# A nanobody against hydroxymyristoyl-ACP dehydratase

A histidine, set between a glycine and a phenylalanine in a surface loop, marked the site addressed on hydroxymyristoyl-ACP dehydratase from Desulfosarcina. Nearby helices added hydrophobic side chains and a glutamate.

Target sequence: MWYEMKIRTMPDSTDRVAEATIAPDSPWFDGHFPNQPVLPGIAQLEMVFDLIRRYASRPLRIAEVSRVRFKRMIVPEDRVTIVATPRPANANVYTFRLEKADGLVTTGTMTVETTTEETDN

Starting nanobody: QVKLEESGGGLVQAGGSLRLSCAASGRTSSIDSMGWFRQTPGKERELVAAIELPFGRPHYADSVKGRFTISRDNAKSTVYLQMNSLKPEDTAVYYCAALRLRVKEYYWGPGTQVTVSS

Backbone model:
Amino acid sequence: MWYEMKIRTMPDSTDRVAEATIAPDSPWFDGHFPNQPVLPGIAQLEMVFDLIRRYASRPLRIAEVSRVRFKRMIVPEDRVTIVATPRPANANVYTFRLEKADGLVTTGTMTVETTTEETDN
Amino acid sequence: QVKLEESGGGLVQAGGSLRLSCAASGRTSSIDSMGWFRQTPGKERELVAAIELPFGRPHYADSVKGRFTISRDNAKSTVYLQMNSLKPEDTAVYYCAALRLRVKEYYWGPGTQVTVSS
């Protein structure tokens, strides 16, 4: 299993929120790095995208990722909160952050778009 | 497959500097991370530094933080290790490594000797 995600319902907010835990045997840690397991940046972006597309009625793809800043590492057994907020002027653009108990992990912006391929979902 | 070619090793006095380079060729499009491991006789290879190629995000062993800097070129096919304030305990064979994360494939260079005299 790559990771587990639990969605948090936010009825009074446009924020999409999830909590994730990545087990020590997750394939994301294989070889990254020996005796120093660290969750790759691409895995973090995939988790953000998984959260965003959970609510989509059509297949999505990542069109752009920008202003990504990595501040802390995610290691096995960390509990991570993922927050994605659509911009009011363009609901295809999300600001996002990942957090854990000791602080901010990663921030950035992800733009999504509808795909023309039905197999993408 | 992926071929790695290292350069820049050699003999240096303690407190000195060296810069290692590693060029990747072949099927490089899916390499996720590149970096450097080192090995002394009788011990296993240990991570020195690695860089996630899409982001330029570096990782360092505690023993080299503040002294070594890993970087990449714009084409993401060459990585560099700037080694400052070298100590005798940095003496080792340094191996470049490339990782394809999804298929768990490591590719290794032939290694380059770094020797730091006291």

All structures and binding outcomes described here were computational estimates, and none was measured. Residues were numbered sequentially along each chain, without an antibody numbering scheme.

In the starting model, the binder's CDR1 hydrogen-bonded to that histidine, His32, while its framework met target Phe33, Pro34 and Gln36. CDR2 covered target Val38 through Ile42, along with Leu45 and Phe70, and CDR3 reached target Trp28, Asp30 and Glu46. Each round made one or more substitutions in the parent, the best design at that point, and was judged against it.

## CDR2 and the histidine loop

Round 1 changed phenylalanine 55 to tyrosine and tyrosine 106 to phenylalanine, a pair predicted to be harmful. In CDR2, Phe55 had rested against target Gly41, Ile42, Leu45 and Phe70, whereas tyrosine kept only Leu45 and Phe70. In CDR3, Phe106 still touched target Gly31 but lacked the hydroxyl to hydrogen-bond with its backbone. Either a hydroxyl added in nonpolar surroundings or one removed from its partner could have been responsible.

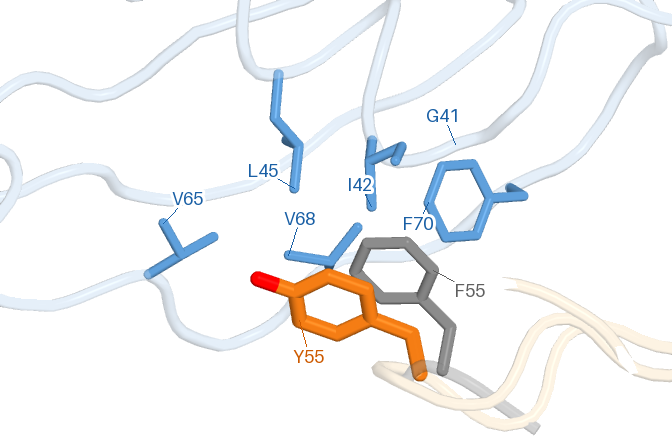
Phenylalanine 55 to tyrosine, with the old side chain in gray, the new one in orange and target residues, including Gly41, Ile42, Leu45 and Phe70, in blue. Throughout, dashed lines are the polar contacts of just the one model drawn; the discussion ignores those that don't recur across predictions.

In round 2, glutamate 52 to asparagine was predicted to be very harmful. This CDR2 glutamate had lain against target His32 and Pro40 and hydrogen-bonded to the backbone of Gly41. The variant could not be placed reliably on the target. A shorter, neutral amide may have been unable to reproduce the carboxylate's bond to the backbone.

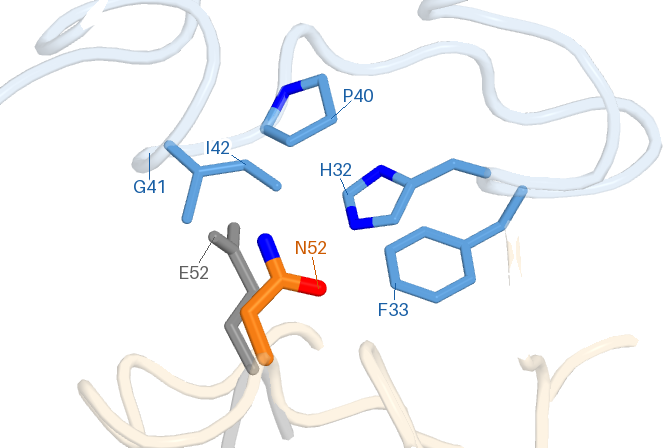
Glutamate 52 to asparagine, overlaid on the parent's pose beside target His32, Pro40 and Gly41.

Round 3 took serine 33 to phenylalanine and was predicted to be strongly harmful. The small CDR1 serine had hydrogen-bonded to target His32, and its replacement left no convincing arrangement of the complex. Phenylalanine offered no hydroxyl and was probably too bulky so close to the loop.

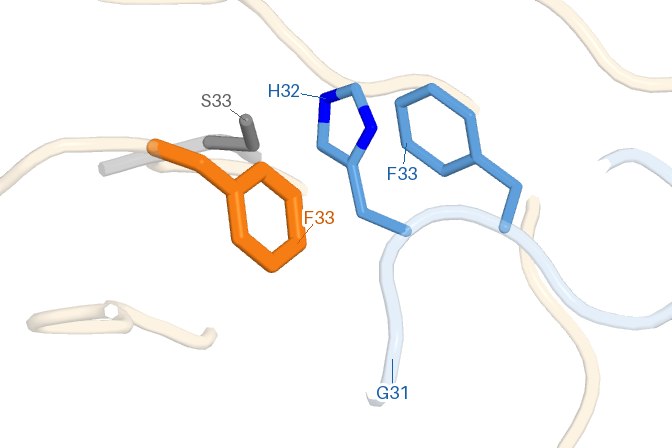
Serine 33 to phenylalanine near target Gly31, His32 and Phe33.

Arginine 57 to histidine and leucine 101 to phenylalanine, combined in round 4, were predicted to be very harmful. In CDR2, His57 kept the arginine's contact with target Phe70 but lost its hydrogen bond to the Leu39 backbone. In CDR3, Phe101 touched target Trp28, Pro40 and Ile42, as leucine had. Elsewhere, binder Glu52 left target His32, and binder Phe55 traded target Gly41 and Ile42 for Val65. CDR2 appeared to have been unsettled, although neither substitution could be blamed alone.

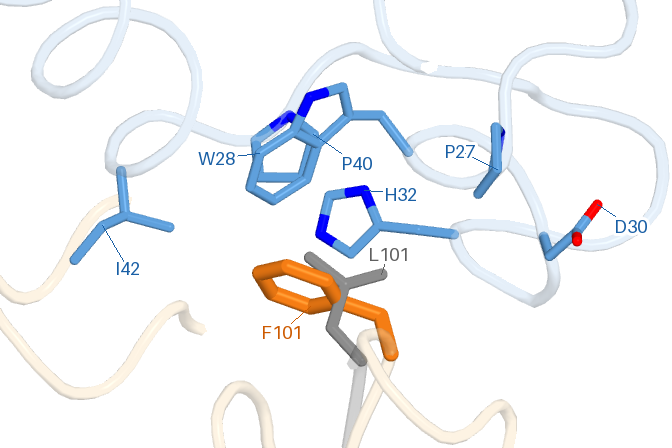
Leucine 101 to phenylalanine among target Trp28, His32, Pro40 and Ile42.

Round 5, glutamate 52 to serine, was predicted to be severely harmful. No dependable pose replaced the glutamate's contacts with target His32, Pro40 and Gly41. Together with the asparagine result, this suggested that polarity was insufficient and that the position needed glutamate's reach, its charge or both.

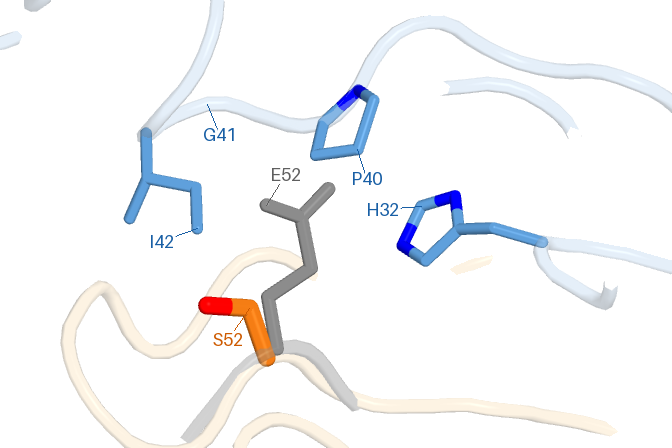
Glutamate 52 to serine, superimposed on the parent's pose with target His32, Pro40, Gly41 and Ile42.

## The surface around target Ile42 and Phe70

Round 6 changed proline 54 to methionine, which was predicted to be helpful. The CDR2 proline had only grazed target Ile42, whereas methionine settled against it. A longer, flexible, nonpolar side chain plausibly covered hydrophobic surface that the compact ring could scarcely reach. This design became the parent.

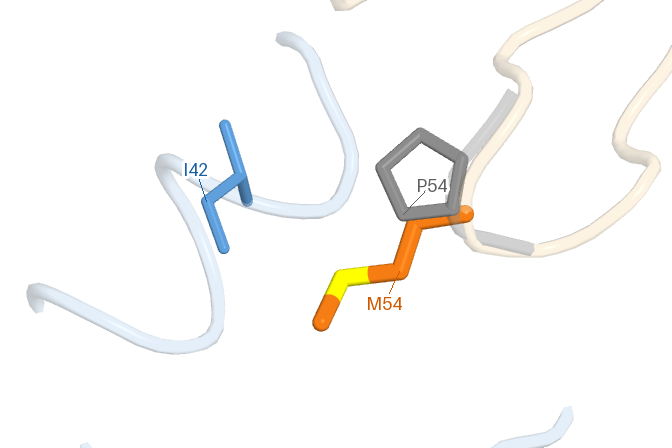
Proline 54 to methionine beside target Ile42.

In round 7, methionine 54 to glutamate was predicted to be harmful. The packing against target Ile42 disappeared, and glutamate found no lasting partner. Because the side chains were similar in length, the likely cause was chemical: a carboxylate was a poor match for isoleucine's hydrocarbon.

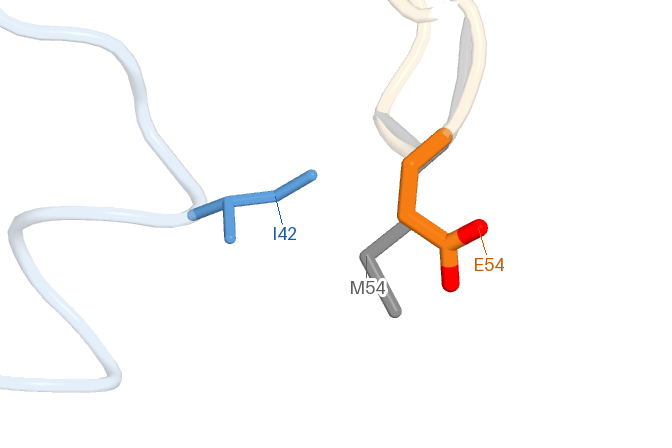
Methionine 54 to glutamate beside target Ile42.

Round 8 paired methionine 54 to glutamate with arginine 57 to proline and was predicted to be very harmful. Contact with target Ile42 was again lost, and binder Pro57 touched target Phe70 without bonding to the Leu39 backbone. The penalty exceeded that of Glu54 alone, implicating the proline, perhaps through the missing hydrogen bond or a constrained CDR2 backbone.

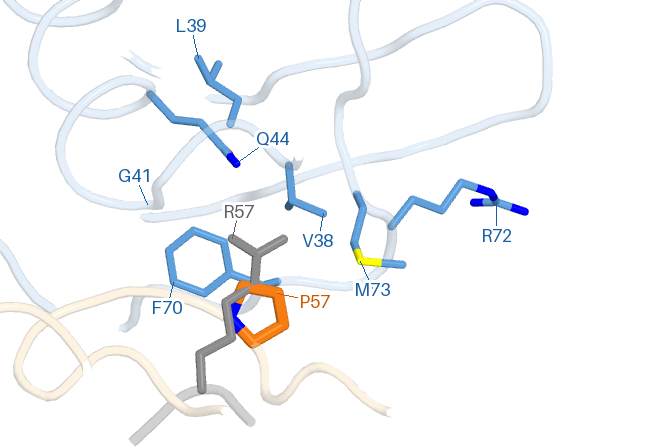
Arginine 57 to proline near target Val38, Leu39, Phe70 and Met73.

Phenylalanine 55 to methionine with arginine 57 to phenylalanine, in round 9, was predicted to be harmful. Binder Met55 kept target Gly41 and Phe70 and gained Pro40, but gave up Ile42, Leu45 and Val68. Binder Phe57 met target Met73 in place of Leu39 and Phe70. The whole nanobody shifted, with its Leu47 moving from target Phe33 to Pro34, its Phe37 leaving Pro34 and its His59 leaving Val38. The new nonpolar contacts apparently did not repay those lost.

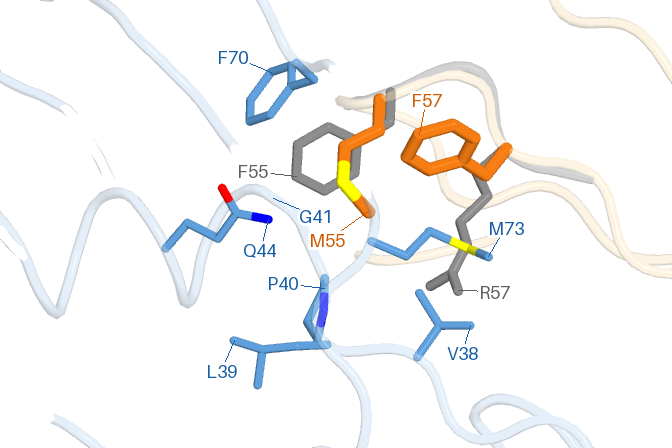
Phenylalanine 55 to methionine and arginine 57 to phenylalanine, with the parent overlaid on the new pose near target Leu39, Pro40, Phe70 and Met73.

## CDR3 and the neighbouring CDR2 contacts

Round 10 changed lysine 104 to tyrosine and was predicted to be harmless, with no clear gain. The CDR3 lysine had touched target Pro27 and formed a salt bridge with Asp30, while tyrosine lay against Asp30 and Gly31. Binder Ser33 also lost target Phe33, and binder Leu101 lost Trp28. The salt bridge seemed replaceable, possibly because ring packing compensated. The parent kept its lysine.

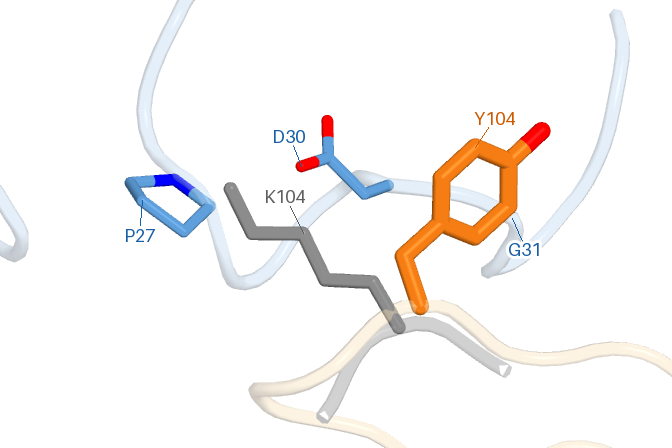
Lysine 104 to tyrosine beside target Pro27, Asp30 and Gly31.

In round 11, phenylalanine 55 to isoleucine and lysine 104 to asparagine were together predicted to be severely harmful. No trustworthy pose emerged, whereas the parent's Phe55 had spanned target Gly41, Ile42, Leu45, Val68 and Phe70, and its Lys104 had paired with Asp30. A branched isoleucine might have fitted the ring's broad site poorly, but the asparagine's share remained unknown.

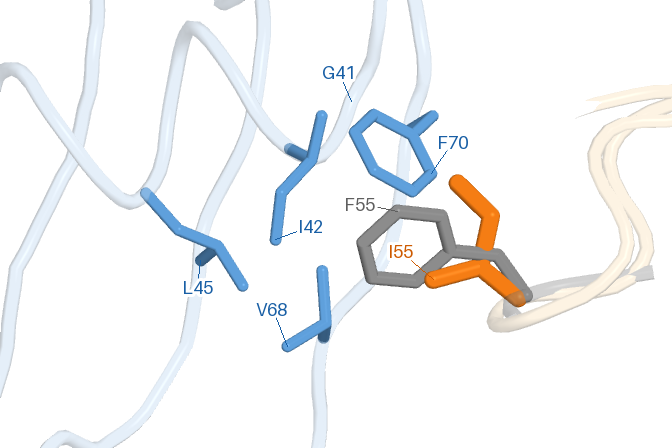
Phenylalanine 55 to isoleucine, placed on the parent's pose among target Gly41, Ile42, Leu45, Val68 and Phe70.

Alanine 50 to tryptophan, in round 12, was predicted to be very harmful. The alanine's methyl group, at the base of CDR2, had sat against target Phe33, and the variant had no well-defined placement. There was probably too little room for an indole ring.

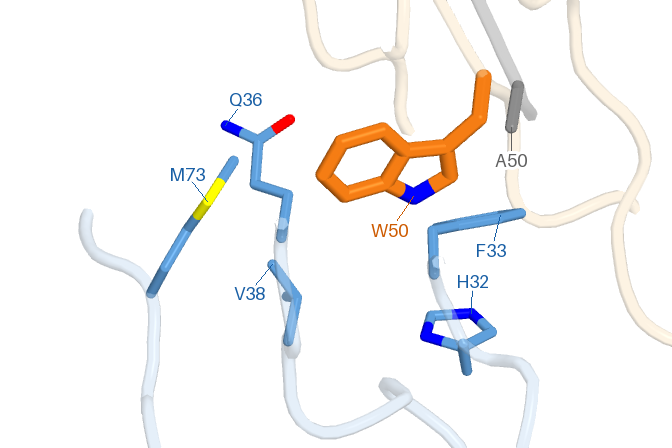
Alanine 50 to tryptophan near target His32, Phe33, Gln36 and Val38.

Round 13 took leucine 99 to aspartate, a substitution predicted to be helpful. The CDR3 leucine had leaned on target His32, while aspartate only brushed Gly31 and His32. Binder Tyr106 now packed against target Asp30 and hydrogen-bonded to its backbone, and binder Lys104 lost its contact and salt bridge there. The aspartate's own contacts did not explain the gain, which may have come from this rearrangement. Asp99 was carried forward.

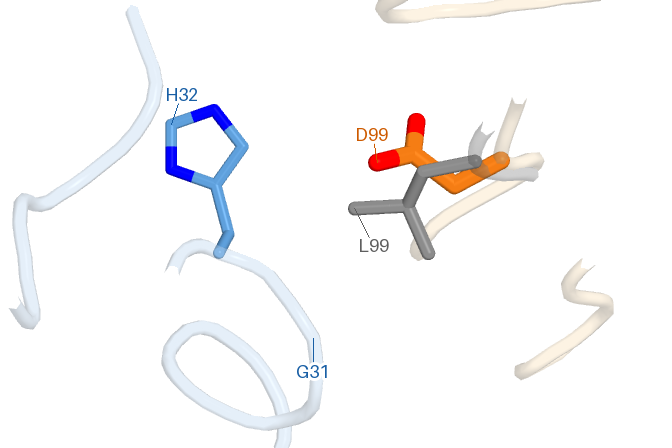
Leucine 99 to aspartate beside target Gly31 and His32.

In round 14, leucine 101 to tyrosine was predicted to be harmful. Leucine had nestled against target Trp28, His32 and Pro40. Tyrosine instead touched Trp28, Ile42 and Ala43 and hydrogen-bonded to Trp28 and Glu46. Meanwhile, target His32 switched its hydrogen bond from binder Ser33 to Glu52, and binder Arg102 lost target Trp28. The larger ring seemed to cost more in displaced packing than its new bonds returned.

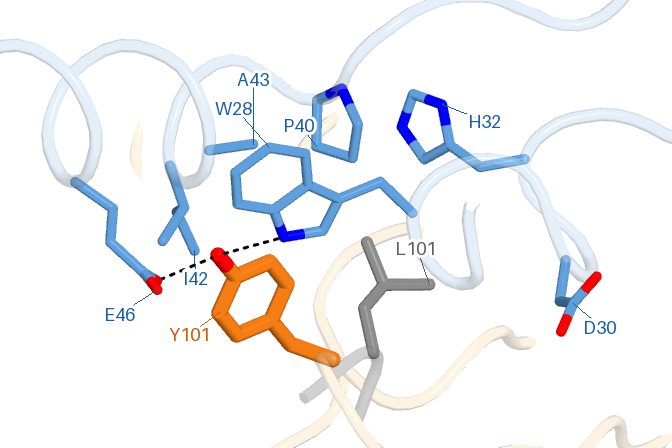
Leucine 101 to tyrosine among target Trp28, His32, Ile42, Ala43 and Glu46.

## CDR1 against target His32 and Phe33

Round 15 combined serine 33 to threonine with valine 103 to leucine and was predicted to be helpful. Binder Thr33 packed against target His32 and Phe33, replacing serine's hydrogen bond to His32. Position 103 in CDR3 made no consistent target contact before or after, and binder Tyr106 lost target Gly31. Threonine's added methyl group offered a plausible explanation, though an indirect effect of the leucine could not be excluded. Both substitutions entered the parent.

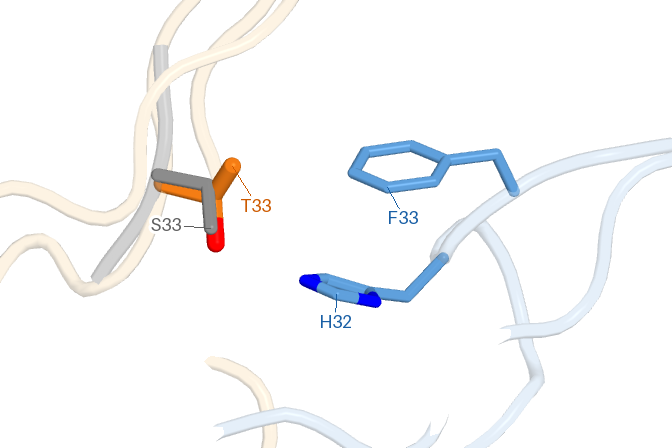
Serine 33 to threonine against target His32 and Phe33.

Threonine 33 to alanine, in round 16, was predicted to be harmful. Alanine lost target Phe33 and scarcely reached His32, although binder Leu47 gained target Gln36 and binder Tyr106 regained Gly31. Taken with round 3, this suggested a narrow size preference, with alanine underfilling the space and phenylalanine overfilling it.

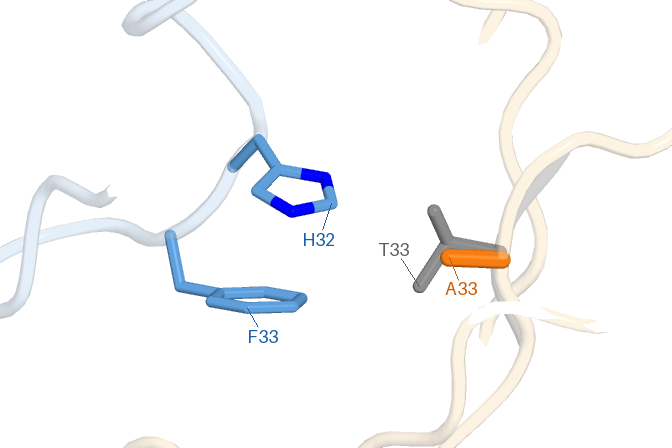
Threonine 33 to alanine beside target His32 and Phe33.

## The helices bearing target Trp28, Leu45 and Glu46

Round 17 changed phenylalanine 55 to isoleucine and arginine 102 to serine, a combination predicted to be strongly harmful. It removed both the ring lying against target Leu45 and its hydrophobic neighbours and the CDR3 arginine that had touched target Trp2 and Trp28 and formed a salt bridge with Glu46. The complex could not be modelled with confidence. Ile55 was shared with round 11, which cast suspicion on it, but it was never tested alone.

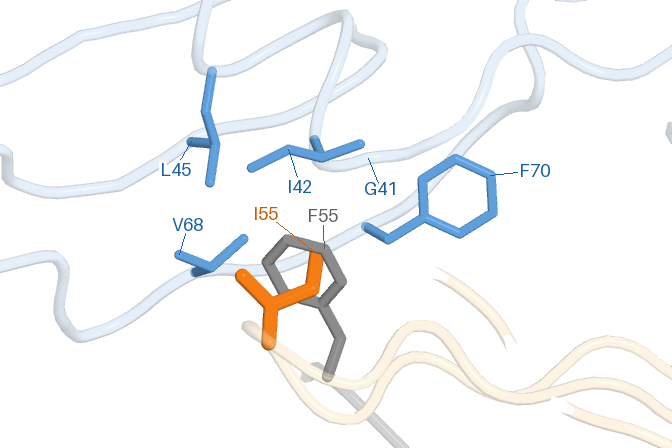
Phenylalanine 55 to isoleucine with target Gly41, Ile42, Leu45, Val68 and Phe70.

In round 18, arginine 102 to isoleucine with tyrosine 106 to leucine was predicted to be very harmful. Binder Ile102 retained target Trp28 but lost Trp2 and the Glu46 salt bridge. Binder Leu106 made no stable contact where tyrosine had held target Asp30 by packing and a backbone hydrogen bond. Binder Leu101 also left Trp28, while Lys104 left Trp2 and recovered its salt bridge with Asp30. Aliphatic side chains could supply neither lost polar interaction, which probably contributed, though their separate costs were unresolved.

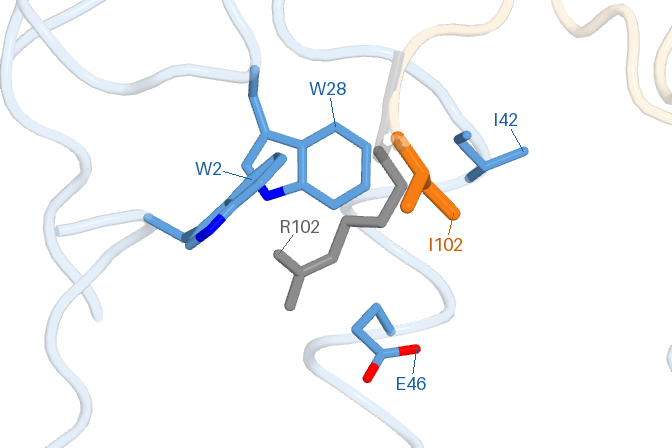
Arginine 102 to isoleucine near target Trp2, Trp28, Ile42 and Glu46.

## The interface as a whole

The best design came from round 15 and was predicted to be far better than the start. It carried serine 33 to threonine, proline 54 to methionine, leucine 99 to aspartate and valine 103 to leucine.

Final nanobody: QVKLEESGGGLVQAGGSLRLSCAASGRTSSIDTMGWFRQTPGKERELVAAIELMFGRPHYADSVKGRFTISRDNAKSTVYLQMNSLKPEDTAVYYCAADRLRLKEYYWGPGTQVTVSS

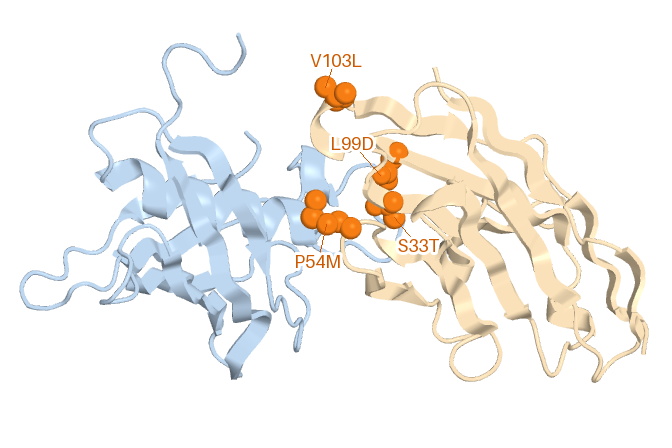
The final complex, with the target in pale blue, the binder in pale orange and the side chains that differ from the start as orange spheres.

In CDR2, the predictions favored long polar side chains that reached the target's backbone, with Glu52 bonding to target Gly41 and Arg57 to target Leu39. Between them, they favored nonpolar Met54 on target Ile42 and the plain aromatic ring of Phe55 across target Leu45, Val68 and Phe70. Against target His32 and Phe33, compact binder residues were preferred, namely Thr33 and Ala50.

In CDR3, the favored design had aspartate rather than leucine at 99 and leucine rather than an aromatic ring at 101. It kept Arg102 for target Glu46 and Tyr106 for the target Asp30 backbone, although the evidence for these, as for binder positions 55 and 57, came from paired substitutions. Binder position 104 tolerated tyrosine in place of lysine.

The predictions argued against bulky rings at binder positions 33 and 50, a short neutral residue at 52, a negative charge at 54, and combinations that gave up the Phe55 ring or the polar contacts of Arg57, Arg102 and Tyr106.